Fitting a minibinder to a bacteriocin immunity protein

A helical surface that mixes hydrophobic side chains with serines, threonines and basic residues poses a double problem. A binder must cover the nonpolar patches, yet avoid burying the polar groups between them without partners. The site considered here, on a bacteriocin immunity protein from Lactobacillaceae, is such a surface.

Target sequence: MEVSKMNKRASLWSQMDELIKSEELSAEEKKILSDAKTQLNNNVDDEKVAAQLKSRLSFLSIKGSLSATVVPLFTELSRLYLGYGRRGNISIN

Starting binder, 94 residues: SPELMRLINQIREVLKLFIGAPEADSLFNIFLGILNFAYMYSKGDREKVREALEFFRESLEAFKRDYPEKLDEPKTKRLLDLFKRAEEVMEALQ

Backbone model:
């Protein structure tokens, strides 16, 4: 994994800390993000944390309950931790 | 864009049919590209608007590659038609 991608992943998780404190998020959104932070602090593998976080945010979005301010973080999460079924990871430039 | 927002709502309703399906995460990535486009367009960030459209196209191609057996299913065809219409709107807006 390239150093640039590692730096972008670290920046993503740091941005999540700021987003958790935002008054624009619902209690459900804050819990979802806080749970991911707790897992990272407990040394759960970041790829596993990302997969679970993507699943929970996807469900919120399908319900129409995802705040617009979360969308950029969710998009970057998906770019940096791209999972896609049968063919494995897609390289992101 | 009222047209793009209308398509977003239609796509969200169809996506509910895929909850729990193995292809759901892949289809959601495509939808996420549309949501990010709409957000970045509202902010006037032309570079991020282009990046969102690129992410949408890459995610769509990945779905077709990973789940070719799904392409003939009626609910999948309905969703892909909505994605195509959303792409046309996004191309006109960028």
């Amino acid at each position: 994994m390239e150093v640039s991608k590692m730096n972008k992943r670290a920046s993503l998780w740091s941005q999540m800390d700021e987003l958790i404190k935002s008054e624009e998020l619902s209690a459900e959104e804050k819990k979802i993000l806080s749970d991911a932070k707790t897992q990272l602090n407990n040394n759960v593998d970041d790829e596993k944390v990302a997969a679970q976080l993507k699943s929970r945010l996807s469900f919120l979005s399908i319900k129409g309950s995802l705040s617009a301010t979360v969308v950029p973080l969710f998009t970057e999460l998906s770019r940096l931790y791209l999972g896609y079924g049968r063919r494995g990871n897609i390289s992101i430039n | 864009s009222p047209e793009l927002m209308r398509l977003i709502n239609q796509i969200r309703e169809v996506l509910k049919l895929f909850i729990g399906a193995p292809e759901a995460d892949s289809l959601f990535n495509i939808f996420l590209g549309i949501l990010n486009f709409a957000y970045m367009y509202s902010k006037g960030d032309r570079e991020k608007v282009r990046e969102a459209l690129e992410f949408f196209r890459e995610s769509l191609e990945a779905f077709k590659r990973d789940y070719p057996e799904k392409l003939d299913e009626p609910k999948t065809k309905r969703l892909l038609d909505l994605f195509k219409r959303a792409e046309e709107v996004m191309e006109a807006l960028q």

All structures and binding changes described here are computed predictions, not laboratory measurements.

In the starting model, R12 and K16 on the binder's first helix and I19 in the following loop gather around target I62. The second helix lays F28, L32, N36, Y39 and M40 across a surface that includes target S58, V71, P72, F74 and T75, while the third reaches target S78 and R79. Each mutant carries one or more swaps in the binder and is compared with the baseline, the best design up to that point.

1. R12→Y + L32→A + F55→N is predicted to impair binding severely. In the baseline, binder R12 hydrogen-bonds to the backbone of target S61 and lies against I62 and G64. Binder L32 rests on target F74 and T75, and binder F55 on target S78 and R79. With all these side chains altered, the mutant cannot be placed reliably on the target, and no single swap can be blamed.

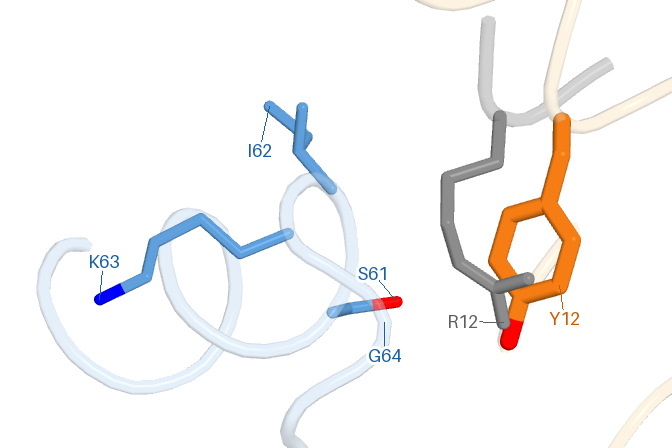
R12→Y beside target S61, I62, K63 and G64, with the old side chain in gray, the new one in orange and target residues in blue. Only one of the repeated predictions is pictured each time, with dashes for its possible hydrogen bonds; the text goes by what most predictions agree on, which may be fewer bonds.

2. The mutant R12→L + L32→Y is predicted to bind far worse. Leucine cannot supply arginine's side-chain hydrogen bond to target S61, and tyrosine may be too bulky for the space beside target F74 and T75. Both explanations are inferences from the baseline, since the mutant yields no dependable complex.

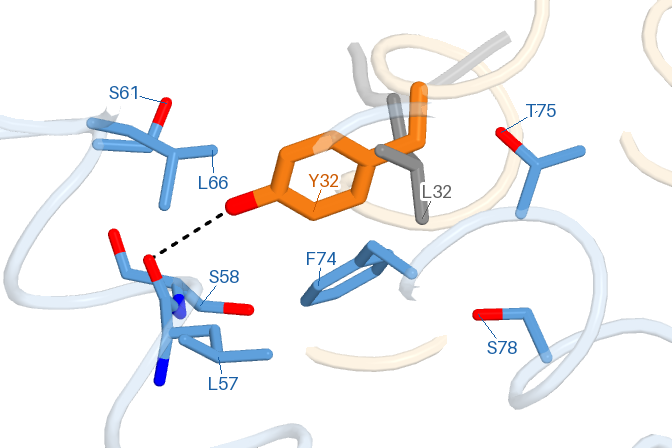
L32→Y among target residues including S61, F74, T75 and S78.

3. With R12→E + L32→M, the modelled interface deteriorates sharply, leaving no trustworthy binding orientation. Methionine preserves the hydrophobic character of binder position 32. Glutamate is the more drastic swap, because it replaces a positive hydrogen-bond donor with a negative acceptor near the backbone of target S61. Suspicion therefore falls on position 12, although the pair does not isolate it.

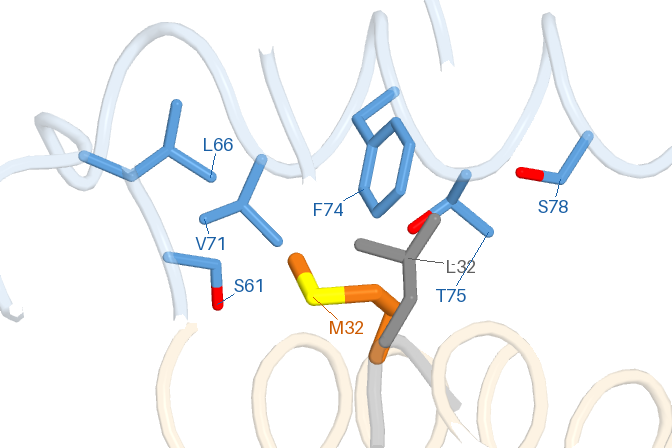
L32→M with nearby target residues, including V71, F74 and T75.

4. L15→R + Y67→K is expected to reduce affinity greatly. Binder L15, on the first helix, only grazes target I62, and the binder's loop residue Y67 has no consistent target partner. Replacing these largely nonpolar side chains with positive charges might disturb the binder's own packing, but the mutant's placement is too uncertain to show a cause.

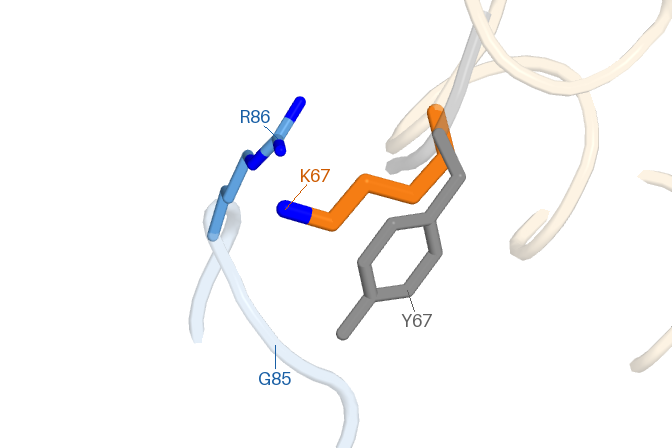
Y67→K near target G85 and R86, with the mutant superimposed on the earlier design's pose.

5. I19→Y + L35→I is predicted to be damaging. In the binder's loop, tyrosine keeps the contact with target F59 but gives up I62. On the second helix, isoleucine settles against target V71, whereas leucine only brushes it and S61. The binder also shifts, and the backbone of its E51 loses a hydrogen bond to target R79. Either swap could be responsible, and the starting design remains the baseline.

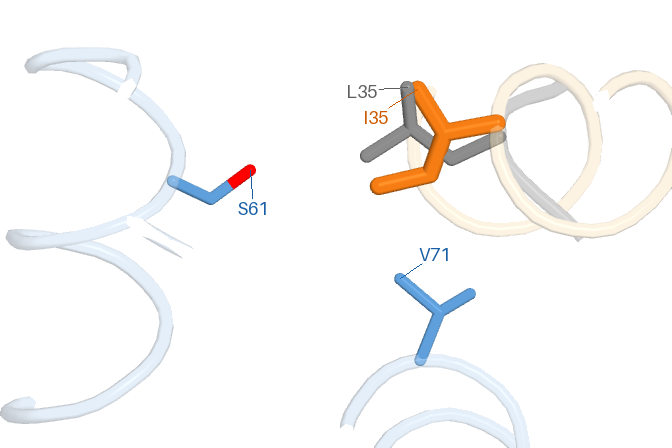
L35→I beside target S61 and V71.

6. I19→W is predicted to improve binding. Tryptophan retains the loop's contacts with target F59 and I62 and extends to S58. Its broad indole ring probably covers this largely nonpolar patch more fully than isoleucine can. The gain comes even though binder E51 loses its backbone hydrogen bond to target R79 and binder F55 parts from target S78. W19 enters the baseline.

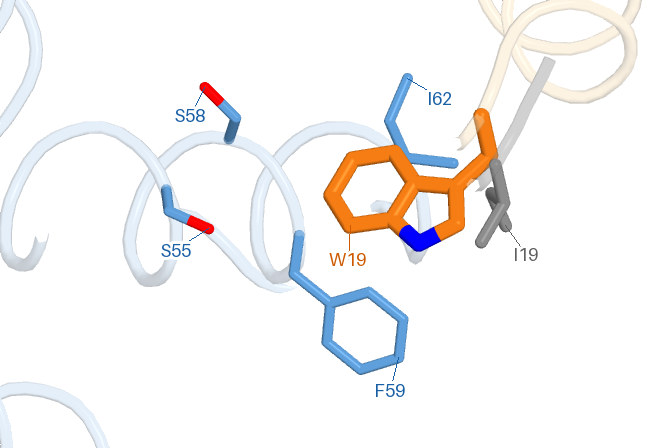
I19→W with target S55, S58, F59 and I62.

7. The modelled interface improves with F28→I. In the baseline, this second-helix phenylalanine touches target S58, S61, I62 and F74. Isoleucine keeps only S58 and I62, and binder L15 also loses contact with target I62. A smaller hydrophobic side chain may let the helix sit more comfortably, but the contacts alone do not explain the gain. I28 is carried forward.

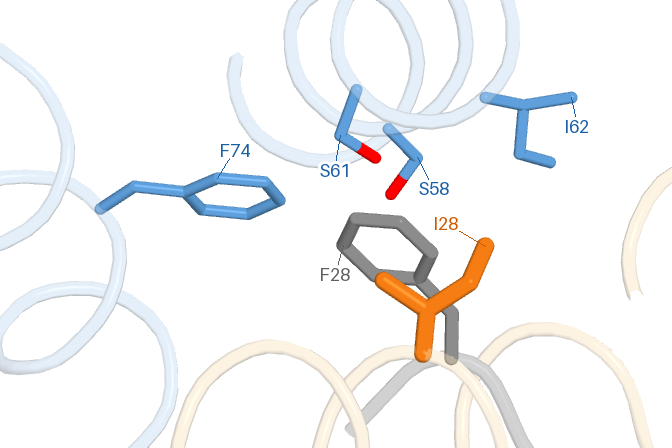
F28→I among target S58, S61, I62 and F74.

8. The mutant L32→T + N36→E + E69→D is predicted to bind worse. Threonine still meets target F74 and T75, and binder loop position 69 stays out of the interface. Glutamate at 36 keeps target T75, loses V71 and forms a salt bridge with R79. The binder moves, and its N29 gains a hydrogen bond to target K54. These polar links may fail to repay the loss of nonpolar packing, and the swaps are dropped.

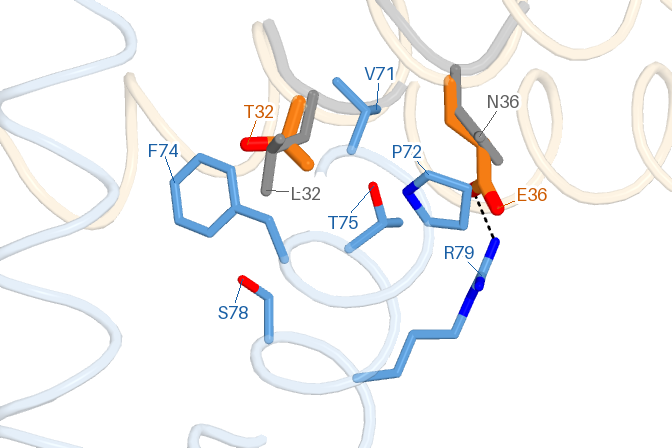
N36→E and L32→T with target residues including V71, F74, T75 and R79.

9. M5→E + Y41→H is expected to enhance affinity. Neither position, on the binder's first and second helices respectively, makes a lasting target contact before or after the change. The contacts thus offer no explanation, although an effect on the binder's charge or fold is possible. Both swaps join the baseline, with their separate contributions unknown.

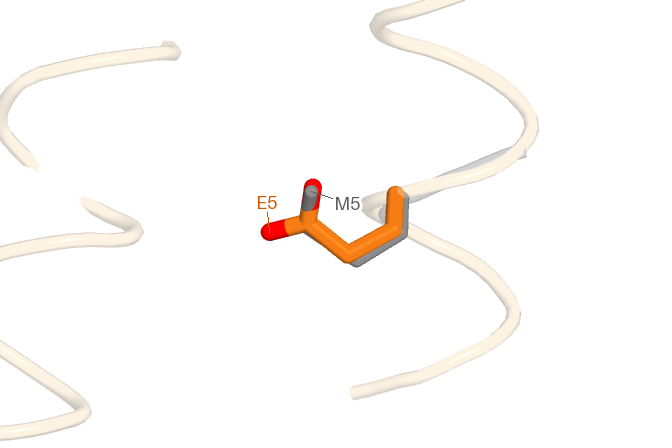
M5→E, with no target residue near enough to be drawn.

10. L32→A is predicted to be tolerated, with essentially no change in binding. Alanine touches target F74 just as leucine does in this baseline, which suggests that a methyl group is enough here. Binder N29 gains a hydrogen bond to target K54, and binder D66 a salt bridge to target R86, without any net benefit. The baseline keeps leucine.

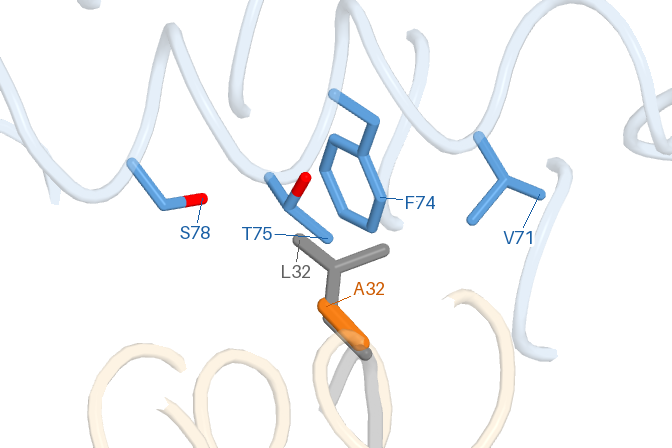
L32→A beside target V71, F74, T75 and S78.

11. Y67→F leaves predicted binding about the same. The swap removes a hydroxyl from a binder loop while preserving the aromatic ring. Neither side chain engages the target consistently, so the hydroxyl appears to contribute little. The baseline is unchanged.

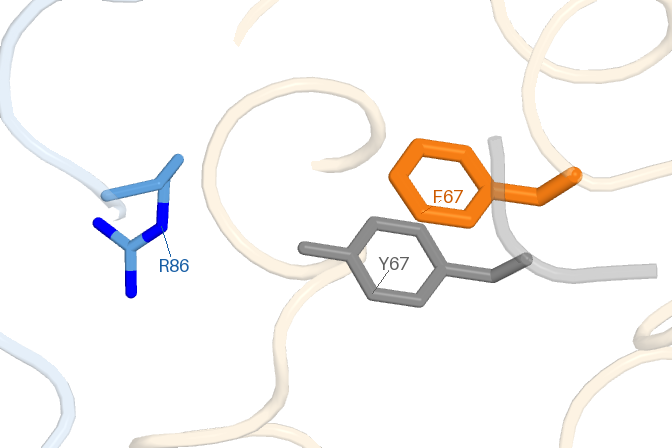
Y67→F near target R86.

12. F31→Y + L35→I + R65→G is predicted to be highly damaging. On the second helix, position 31 still skims target S61 and position 35 still rests on target V71, while third-helix position 65 has no regular partner in either design. Nevertheless the binder shifts, and its Y39 loses target T69. Glycine may weaken the helix, or the added hydroxyl may fit poorly. L35→I also occurs in mutant 5, but neither case separates it from its companions.

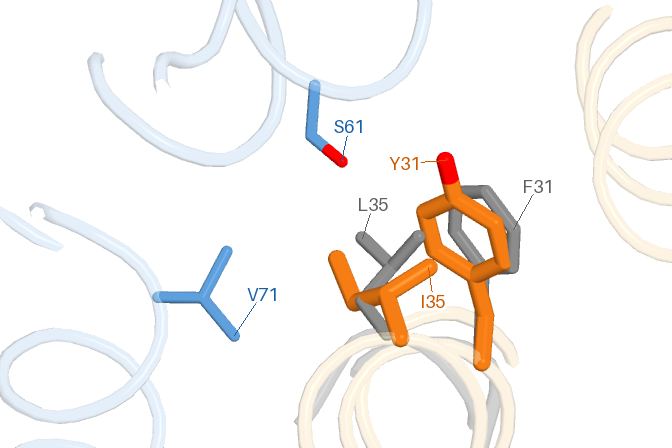
L35→I and F31→Y beside target S61 and V71.

13. L32→P is predicted to impair binding. Proline keeps target F74 and adds packing and a backbone hydrogen bond with T75, and binder F55 regains target S78. However, the binder repositions: its W19 loses target S58, its Y39 loses target T69, and its N29 no longer hydrogen-bonds to target S78. Proline lacks the amide hydrogen that helical bonding needs, so a distorted second helix may outweigh the local gains.

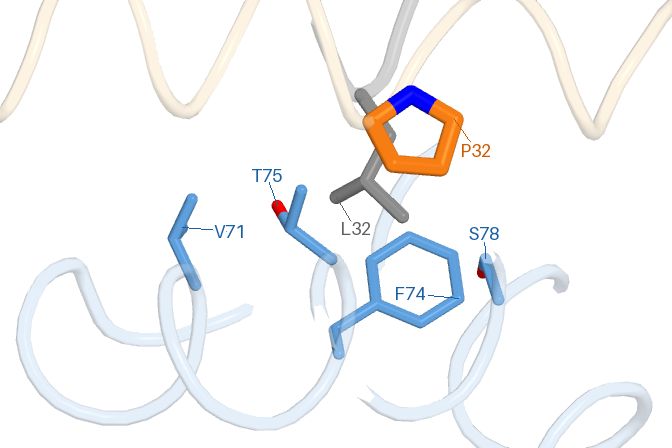
L32→P with target V71, F74, T75 and S78.

14. R12→L alone is expected to reduce affinity sharply. Leucine still touches target I62, but the hydrogen bond to the S61 backbone and the contact with G64 disappear. The binder shifts, drawing its W19 away from target S58. This isolated swap suggests that arginine's reach and hydrogen bonding hold the first helix in register, which hydrophobic contact alone does not achieve.

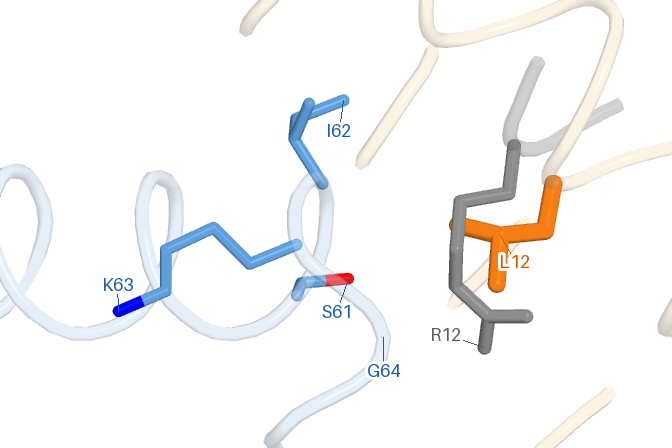
R12→L beside target S61, I62, K63 and G64.

15. L32→A + G33→A + E69→M is predicted to be advantageous. Binder A32 keeps target F74 and makes a backbone hydrogen bond to T75, which binder A33 lightly touches. Binder M69 remains outside the interface. Elsewhere, binder N29 gains a hydrogen bond to target K54, and binder F55 and E58 meet target S78 and Y84, respectively. Since L32→A alone is neutral, the gain seems to need at least one of its companions, perhaps because alanine stabilizes a helix better than glycine. All three swaps enter the baseline.

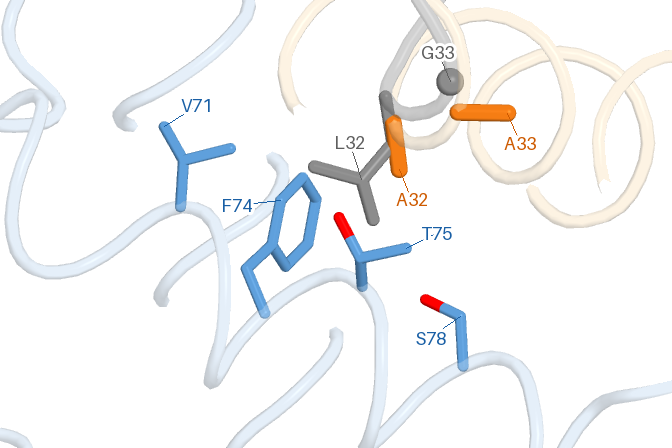
L32→A and G33→A with target V71, F74, T75 and S78.

16. With R12→H, the binder is predicted to bind far worse, and no reliable complex emerges. Histidine can donate a hydrogen bond, but it is shorter than arginine and mostly uncharged at neutral pH. It probably cannot reach the backbone of target S61 while also lying along I62 and G64. The baseline keeps arginine.

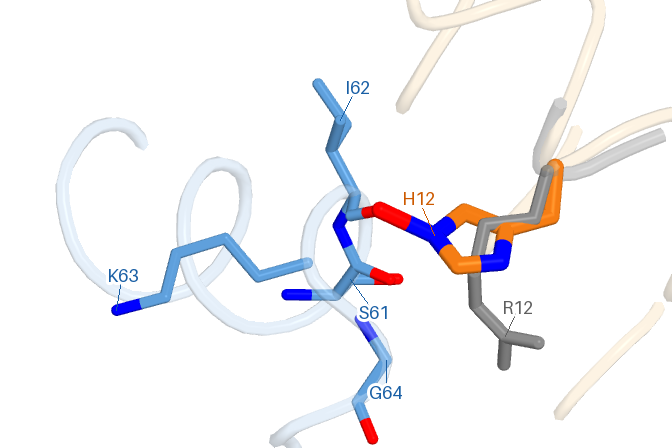
R12→H beside target S61, I62, K63 and G64.

The best design overall is mutant 15, which differs from the start by M5→E + I19→W + F28→I + L32→A + G33→A + Y41→H + E69→M. Its interface is modelled with confidence, and it is predicted to bind far better than the starting design.

Final sequence: SPELERLINQIREVLKLFWGAPEADSLINIFAAILNFAYMHSKGDREKVREALEFFRESLEAFKRDYPMKLDEPKTKRLLDLFKRAEEVMEALQ

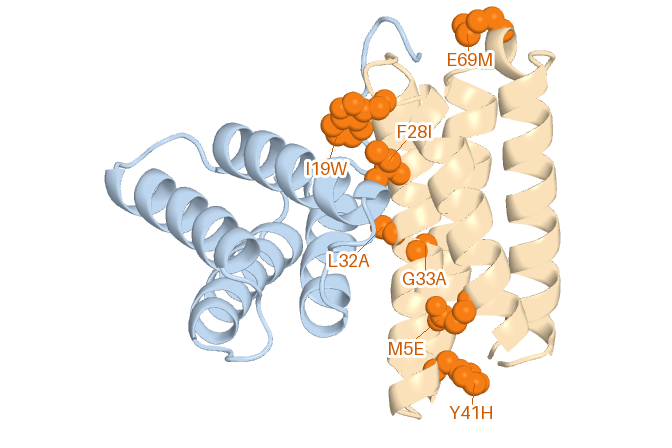
The whole final complex, with the target in pale blue, the binder in pale orange and the side chains that differ from the start as orange spheres.

The predictions favor a binder that surrounds target I62 while holding the neighboring backbone. Binder position 12 calls for arginine, hydrogen-bonded to target S61, and every mutant that replaces it fares far worse. Beside it, binder K16 lies against target I62, a broad tryptophan at 19 covers target S58, F59 and I62, and isoleucine is preferred to phenylalanine at 28.

Along the second helix, the models accept a small alanine at 32 against target F74 and favor it in combination with binder A33 and M69. Binder L35, N36, Y39 and M40 cover the target surface from A68 to T75, though none is tested alone. Binder F55 adds aromatic packing near target R79, while binder N29 and E58 provide polar partners for target K54 and Y84.

The predictions argue against proline at 32 and, less specifically, against the combinations that put positive charges at 15 and 67, isoleucine at 35 or glutamate at 36. An added salt bridge does not by itself ensure better predicted binding. The favored design keeps its arginine anchor, fits its hydrophobic side chains to the space available and presents them on intact helices.